# Mutating a nanobody against an Escherichia coli LexA family regulator

The site on this LexA family transcriptional regulator posed a problem of mixed chemistry. Its largely helical surface set methionines, leucine and tyrosines among polar and charged side chains, so a binder had to cover nonpolar atoms while leaving polar groups with either water or a partner. All structures and binding effects described here were computed, and none was measured.

Target sequence: MTTLTQCQQQVLDMLISYQKERGFPPTNQEVATMLGYRSVNAAVEHLRALEKKGVITIKRGVARGITLHTAVPDDDRDGAGLTRSLM

Starting nanobody: QVQLQESGGGLVQAGGSLRLSCAVSGSSFIIKRMDWYRQAPGKQRELVASLPSIEDPDYADSVKGRFTITRDNAKNTVYLQMNSLKPEDTAVYYCHAAMLNLRNIDSTTDYWGQGTQVTVSS

This is the structural model for those sequences.
């Protein structure tokens, strides 16, 4: 069982929502933009923290190289387990 | 159809404290930033405190060290703890949310609460 900080959970939720809406993961720059960071390095630090906890994998040298491992499929409905906009 | 509802305002003596709450309800959105603004009679609305989702909060100079913005994600509620209140803090306080647009990440959709009155007497 992986315990995420509130901040880490927010980043993970954003990644899930982005990929669901767009069909692909965000780039590191897009993550920085969505989180409101001035530099991509701050976003990368948060992503590495998620990777260290096993909830994502980051492929080096690939622009959209984030793979989500939120693969507890008990809540596989769109956005049902996340705080986000519903139509 | 996101609604922001402020509460916790009232009358307080100078030097006292209040905690404002802003509950977010309706359809769920991804919140990029939550803010508190205030508007005193005859003045323009001004930013008091800003809380980005995962960055440190930022404050107007006039309230630094006295006000603290925090968030409880489990309750979808943001708070403004106001200490050492002064008559100059008298205003209607408004909650504001900037919601992410996942199709255009450079823009946001803005939502405002109805406001809660804070009155600080001498």
């Amino acid at each position: 069982m992986t315990t995420l900080t509130q901040c880490q959970q927010q980043v993970l939720d954003m990644l899930i929502s982005y990929q669901k809406e767009r069909g692909f993961p965000p780039t590191n720059q897009e993550v920085a933009t969505m989180l409101g960071y001035r530099s991509v390095n701050a976003a990368v630090e948060h992503l590495r923290a998620l990777e260290k906890k096993g909830v994502i994998t980051i492929k080096r040298g690939v622009a959209r190289g984030i793979t989500l491992h939120t693969a507890v499929p008990d809540d596989d409905r769109d956005g049902a387990g996340l705080t986000r906009s519903l139509m | 159809q996101v609604q922001l509802q402020e509460s916790g305002g009232g009358l307080v003596q100078a030097g006292g404290s209040l905690r404002l709450s802003c509950a977010v309800s309706g359809s769920s959105f991804i919140i990029k930033r939550m803010d508190w603004y205030r508007q005193a009679p005859g003045k323009q609305r001004e930013l008091v405190a800003s809380l980005p989702s995962i960055e440190d909060p930022d404050y107007a100079d006039s309230v630094k060290g006295r006000f603290t913005i925090t968030r409880d994600n489990a309750k979808n509620t943001v708070y403004l703890q106001m200490n050492s209140l002064k008559p100059e803090d008298t205003a209607v306080y408004y909650c504001h949310a900037a919601m992410l647009n996942l199709r255009n990440i450079d823009s946001t959709t803005d939502y405002w609460g109805q406001g809660t009155q804070v009155t600080v007497s001498s």

Residues are numbered sequentially along each chain, not by an antibody scheme. The nanobody met the target with its loops CDR1, CDR2 and CDR3, and with framework residue Asn73. Each mutant was made from and compared with the reference, the best design up to that point. All mutations were in the nanobody.

## F29L, S53R, I54V and I105M

Combining F29L in CDR1, S53R and I54V in CDR2, and I105M in CDR3 gave a predicted loss. Nanobody Ile54 had packed against target Cys7, Gln10, Leu35, Tyr37 and His46, and Ile105 against target Glu30, Thr33 and Met34, while the other two positions made only glancing contact. Disturbing the isoleucines was a plausible cause, but the mutant could not be placed reliably on the target.

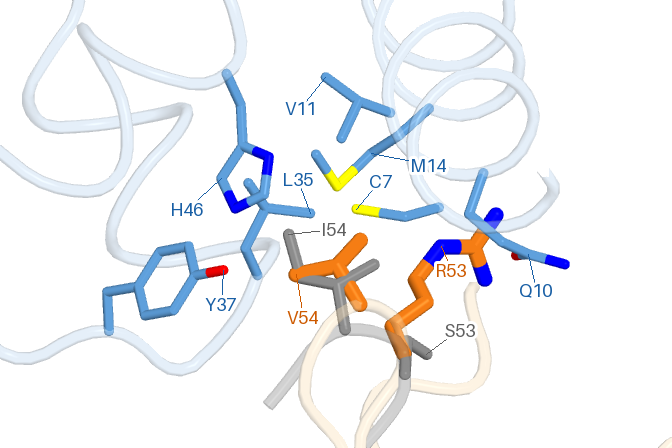
I54V and S53R near target Cys7, Gln10, Leu35 and Tyr37, with old side chains gray, new ones orange and target residues blue. Dashes in these pictures mark polar contacts in a single prediction; the discussion ignores those that don't recur across predictions.

## I105P

On its own, I105P in CDR3 brought a predicted loss. The isoleucine had rested on target Glu30, Thr33 and Met34, and no dependable binding mode emerged with proline. Proline reaches less far and restricts the backbone, so either packing or loop shape may have suffered.

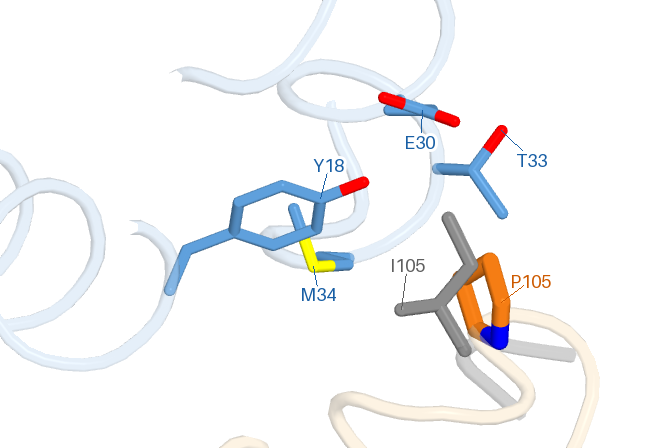
I105P beside target Tyr18, Glu30, Thr33 and Met34.

## F29Y, I30W, K32V and D106Y

F29Y, I30W and K32V in CDR1, with D106Y in CDR3, produced a predicted gain and became the reference. The nanobody shifted on the site. Where its Ile30 had touched target Ser17, Trp30 lay across target Asp13, Met14 and Met34, and its Tyr106 packed against target Thr33, which the aspartate had only grazed.

Nanobody Val32 gave up the lysine's hydrogen bond to the target Thr33 backbone, Tyr29 had no steady partner, and Ser28 acquired a hydrogen bond to target Glu21. Aromatic rings pack well on methionine, making the tryptophan an attractive explanation, although no mutation was isolated.

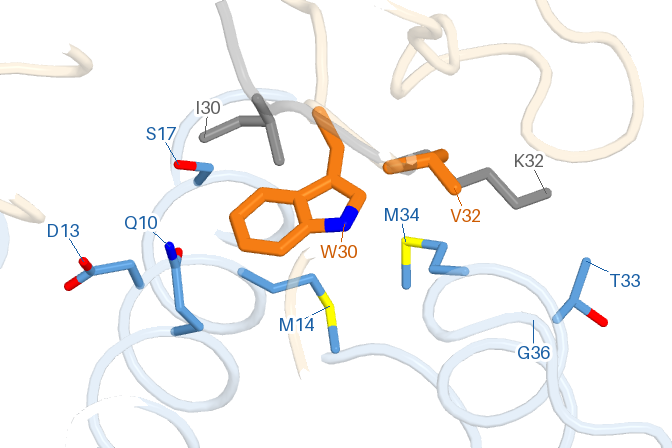
I30W and K32V among target Asp13, Met14, Ser17, Thr33 and Met34.

## W30I, V32Q, L100F and I105P

A large predicted loss followed W30I and V32Q in CDR1 with L100F and I105P in CDR3. Nanobody Trp30, Leu100 and Ile105 had all converged on target Met34, so this mutant probably disturbed the packing around that methionine from several sides. Its own placement was too uncertain to interpret.

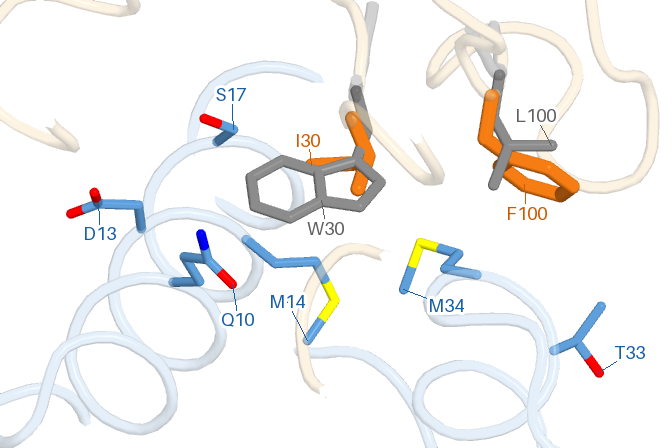
W30I and L100F near target Asp13, Met14, Thr33 and Met34.

## V32Q

Taken alone, V32Q in CDR1 left predicted binding about level, and the reference kept valine. Val32 had merely brushed target Met34, whereas glutamine hydrogen-bonded to the backbone of target Thr33 and Met34. Polar groups must shed water to pair, and the new bonds may only have repaid that cost.

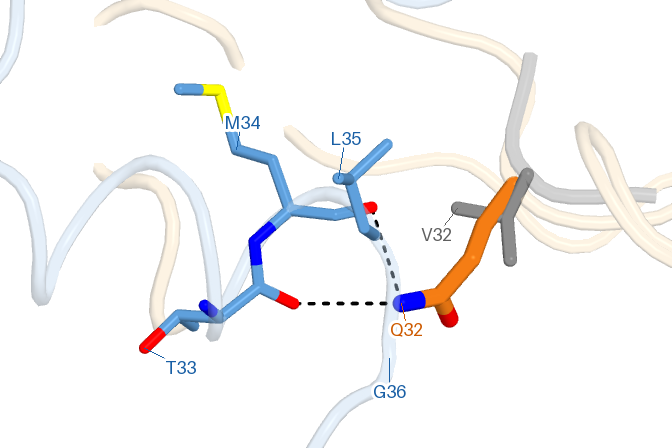
V32Q beside target Thr33, Met34, Leu35 and Gly36.

## I54A

The CDR2 mutation I54A caused a large predicted loss. Isoleucine had nestled among target Cys7, Leu35, Tyr37 and His46, and with alanine the complex had no trustworthy arrangement. A lone methyl group was presumably too small to fill this mostly nonpolar patch.

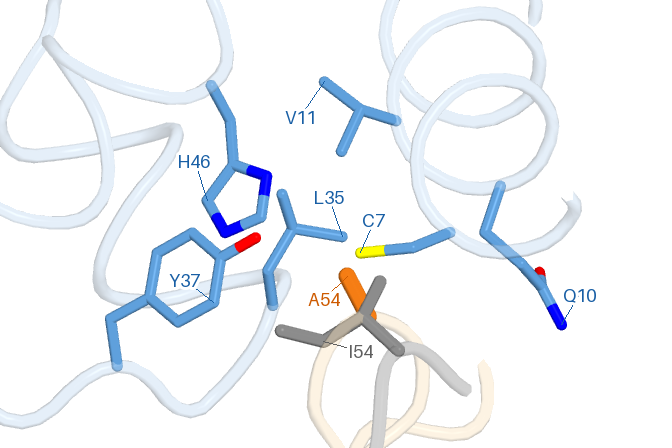
I54A among target Cys7, Leu35, Tyr37 and His46.

## S28G

S28G in CDR1 yielded a predicted gain and was carried forward. Serine had packed against and hydrogen-bonded to target Glu21, which glycine scarcely reached. Elsewhere, nanobody Arg103 recovered packing on target Arg22 that had lapsed in the earlier shift. The contacts did not clearly explain the gain, though glycine's backbone freedom may have let the loop settle.

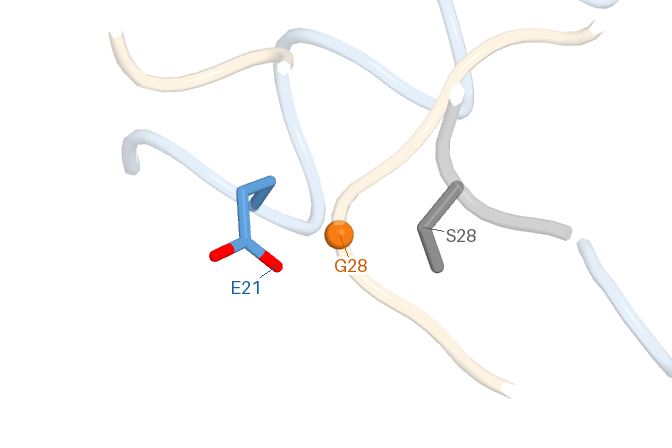
S28G next to target Glu21.

## W30V, S53H, P57A and L100I

The mutant carrying W30V in CDR1, S53H and P57A in CDR2, and L100I in CDR3 showed a predicted loss. In this reference, nanobody Trp30 covered target Gln10, Asp13 and Met14, of which valine reached only Met14. Nanobody His53 added packing and a backbone hydrogen bond to target Gln10, Ile100 stayed on target Met34, and position 57 had no steady contact either way. Reduced coverage at position 30 was one likely contributor.

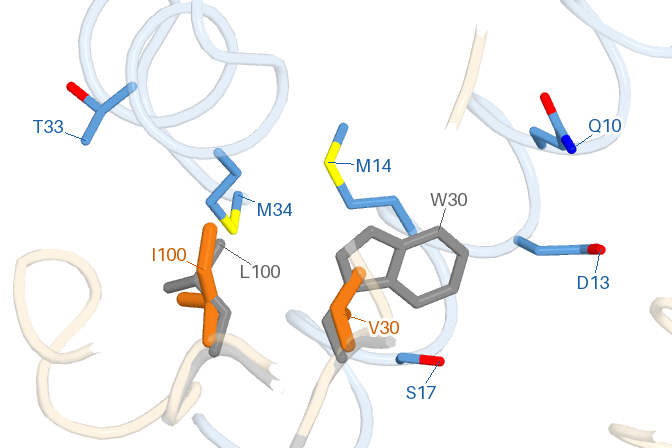
W30V and L100I near target Gln10, Asp13, Met14 and Met34.

## S53G and R103Q

Pairing S53G in CDR2 with R103Q in CDR3 led to a predicted loss. Nanobody Arg103 had formed a salt bridge with target Glu21 and a hydrogen bond to its backbone. Glutamine still hydrogen-bonded to that glutamate but could not pair with its charge. The missing salt bridge may have outweighed a new backbone hydrogen bond from nanobody Gly53 to target Gln10, although nanobody Trp30 also slipped off that glutamine.

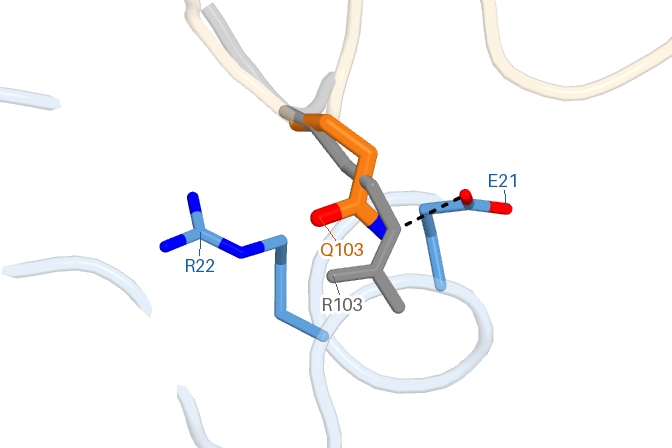
R103Q beside target Glu21 and Arg22.

## G28S, I54L, L100K and R103K

Spread over all three loops, G28S, I54L, L100K and R103K amounted to a predicted loss. Nanobody Ser28 regained its hydrogen bond to target Glu21, while Lys103 kept the salt bridge there but lacked arginine's backbone bond. Nanobody Leu54 picked up target Gln10 and Val11 and left Tyr37, and nanobody Lys100 brought a charge beside nonpolar target Met34. Any of these could have cost something, including the reversal of the favorable S28G.

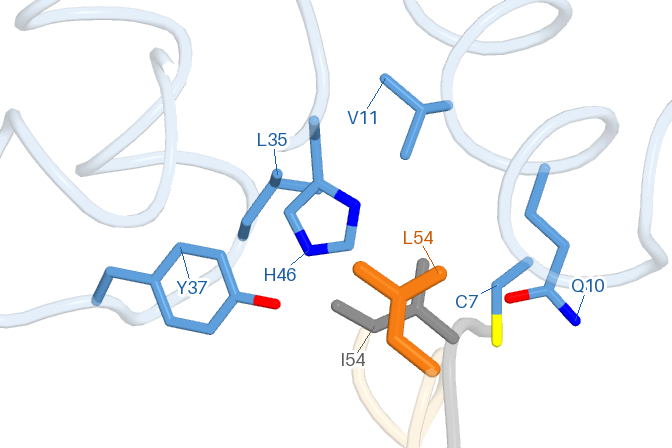
I54L among target Cys7, Gln10, Val11, Leu35 and Tyr37.

## W30Y and I54F

With W30Y in CDR1 and I54F in CDR2, the result was a predicted loss. Tyrosine retained target Met14 but not the tryptophan's contacts with Gln10 and Asp13. Phenylalanine kept target Leu35 while trading Cys7 and Tyr37 for Gln10 and Val11. Both replacements were aromatic, which suggested that size and shape mattered more than simply offering a ring.

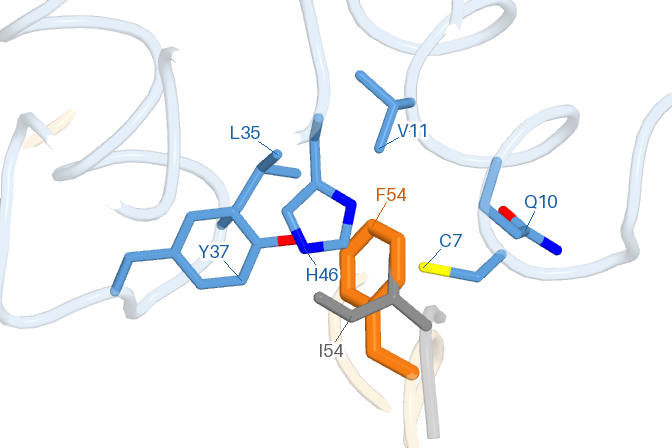
I54F with target Cys7, Gln10, Val11, Leu35 and Tyr37.

## S53N, I54L, L100D and L102Q

S53N and I54L in CDR2, together with L100D and L102Q in CDR3, gave a large predicted loss. Nanobody Leu100 had covered target Met34, and Leu102 had lain against target Ser17, Tyr18 and Glu21, its backbone bonded to target Arg22. The new contacts could not be established, but burying polar groups in place of these leucines was probably costly.

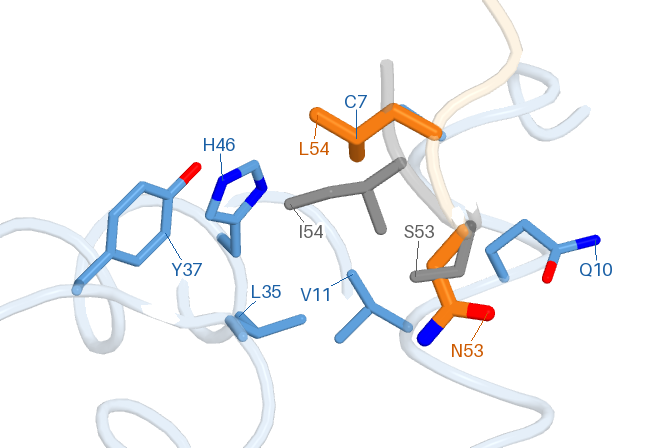
I54L and S53N, overlaid on the reference pose, near target Cys7, Gln10, Leu35 and Tyr37.

## G28D, L102V, R103Y and I105Y

A large predicted loss came from G28D in CDR1 with L102V, R103Y and I105Y in CDR3. The original CDR3 side chains had spanned the target from Tyr18 and Glu21 to Thr33 and Met34, and no convincing complex formed without them. Tyrosine could not replace the salt bridge, and the new aspartate may have repelled target Glu21.

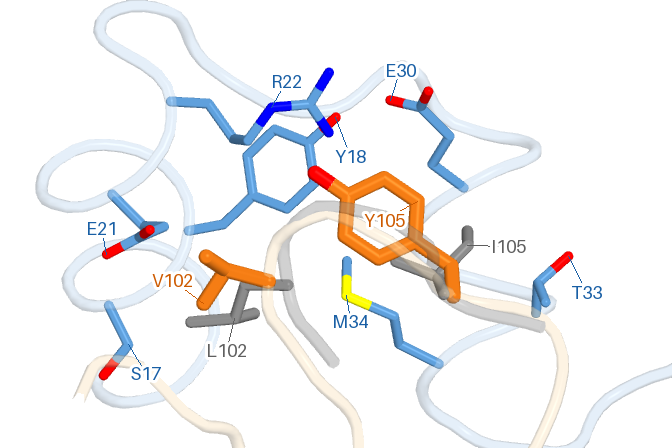
I105Y and L102V, overlaid on the reference pose, near target Tyr18, Glu21, Glu30 and Met34.

## I54A in the Gly28 background

Repeated in the reference containing Gly28, I54A produced a predicted loss, milder than before. Alanine held on to target Leu35 but lost the isoleucine's contacts with Cys7 and Tyr37, and nanobody Trp30 came away from target Gln10. This supported the inference that position 54 needed enough bulk to span its patch.

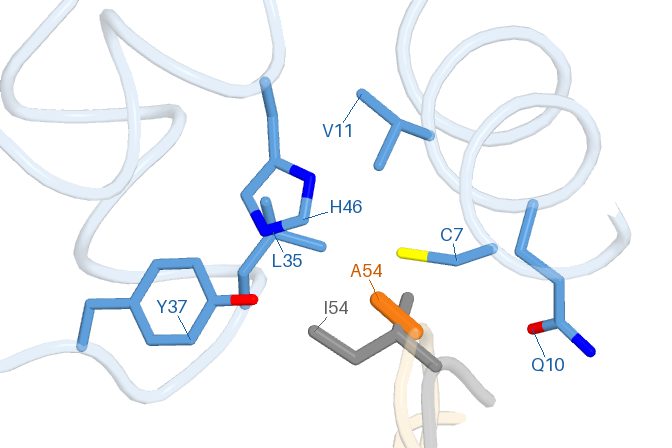
I54A beside target Cys7, Leu35 and Tyr37.

## E55R and S107E

E55R in CDR2 and S107E in CDR3 delivered a predicted gain, and both entered the reference. Nanobody Glu55 had no steady partner by this stage, whereas arginine skimmed target Leu35, Gly36 and Tyr37. Position 107 made no lasting contact before or after.

Elsewhere, nanobody Ser53 gained packing and a hydrogen bond with target Gln10, nanobody Trp30 exchanged target Gln10 and Asp13 for Leu35, and nanobody Arg103 stopped packing on target Arg22. The benefit may therefore have been indirect, and neither mutation could be credited alone.

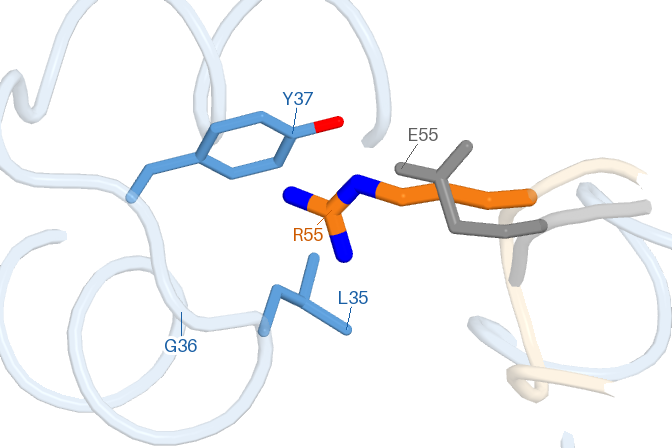
E55R near target Leu35, Gly36 and Tyr37.

## L100Y

The single CDR3 mutation L100Y resulted in a large predicted loss. Tyrosine packed on target Met34 as leucine had, and added a hydrogen bond to the target Thr33 backbone. However, nanobody Trp30 lost target Leu35, and nanobody Ser53 lost its hold on target Gln10. The larger ring seemed to fit at the expense of the surrounding interface.

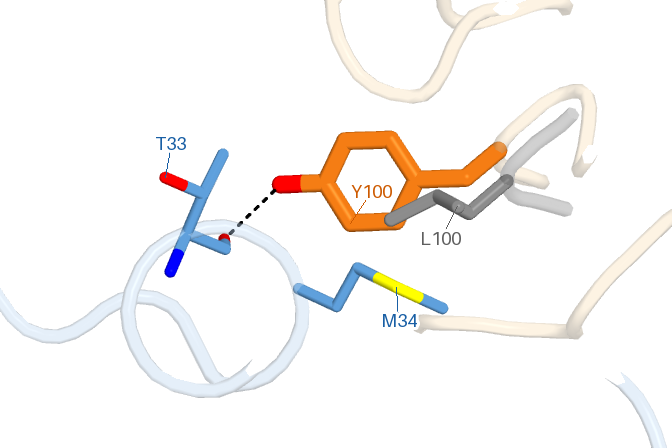
L100Y next to target Thr33 and Met34.

## G28A, R55S, I105R and Y106L

Introducing G28A in CDR1, R55S in CDR2, and I105R and Y106L in CDR3 brought a large predicted loss. Nanobody Gly28 and Arg55 had touched the target only lightly, while Ile105 had packed on target Glu30, Thr33 and Met34, and Tyr106 on target Thr33. Disrupted CDR3 packing was a reasonable suspect, but the mutant's binding geometry remained unresolved.

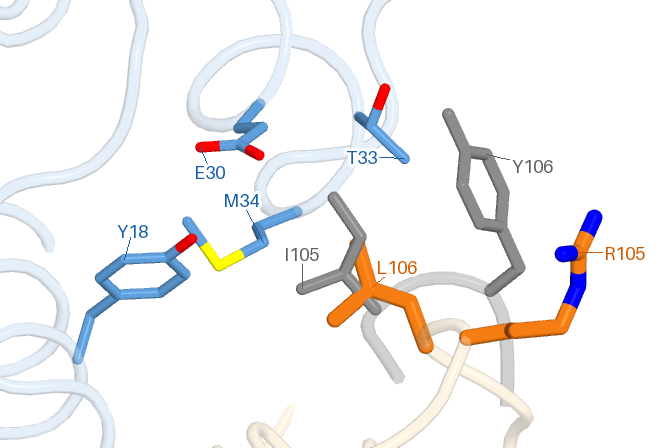
Y106L and I105R, overlaid on the reference pose, near target Tyr18, Glu30, Thr33 and Met34.

## The final design and the target's preferences

The best design was the reference established by E55R and S107E, which also carried S28G, F29Y, I30W, K32V and D106Y. It showed a large predicted gain over the start, with a confidently modelled interface.

Final nanobody: QVQLQESGGGLVQAGGSLRLSCAVSGSGYWIVRMDWYRQAPGKQRELVASLPSIRDPDYADSVKGRFTITRDNAKNTVYLQMNSLKPEDTAVYYCHAAMLNLRNIYETTDYWGQGTQVTVSS

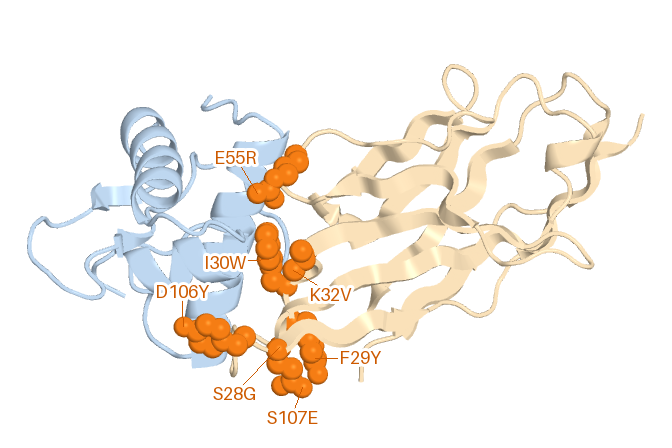
The whole final complex, with the target pale blue, the nanobody pale orange and side chains that differ from the start as orange spheres.

The predictions favored closely fitted nonpolar side chains: Ile54 against target Cys7, Leu35 and Tyr37, Leu100 and Ile105 around target Met34, and a broad Trp30 on target Met14 and Leu35. Nanobody Leu102 on target Tyr18 and Tyr106 on target Thr33 extended this surface. Single mutations supported the choices at 54, 100 and 105, whereas the others rested on combined changes.

Around that packing, the favored design paired a positive Arg103 with target Glu21, and offered target Gln10 hydrogen bonds from nanobody Ser53 and framework Arg71 and Asn73. Glycine was preferred to serine at 28.

The predictions argued against alanine at 54, tyrosine at 100 and proline at 105, and more tentatively against smaller residues at 30, polar replacements for the CDR3 leucines and a neutral residue at 103. They favored preserving the fit of the whole interface over adding hydrogen bonds at its expense.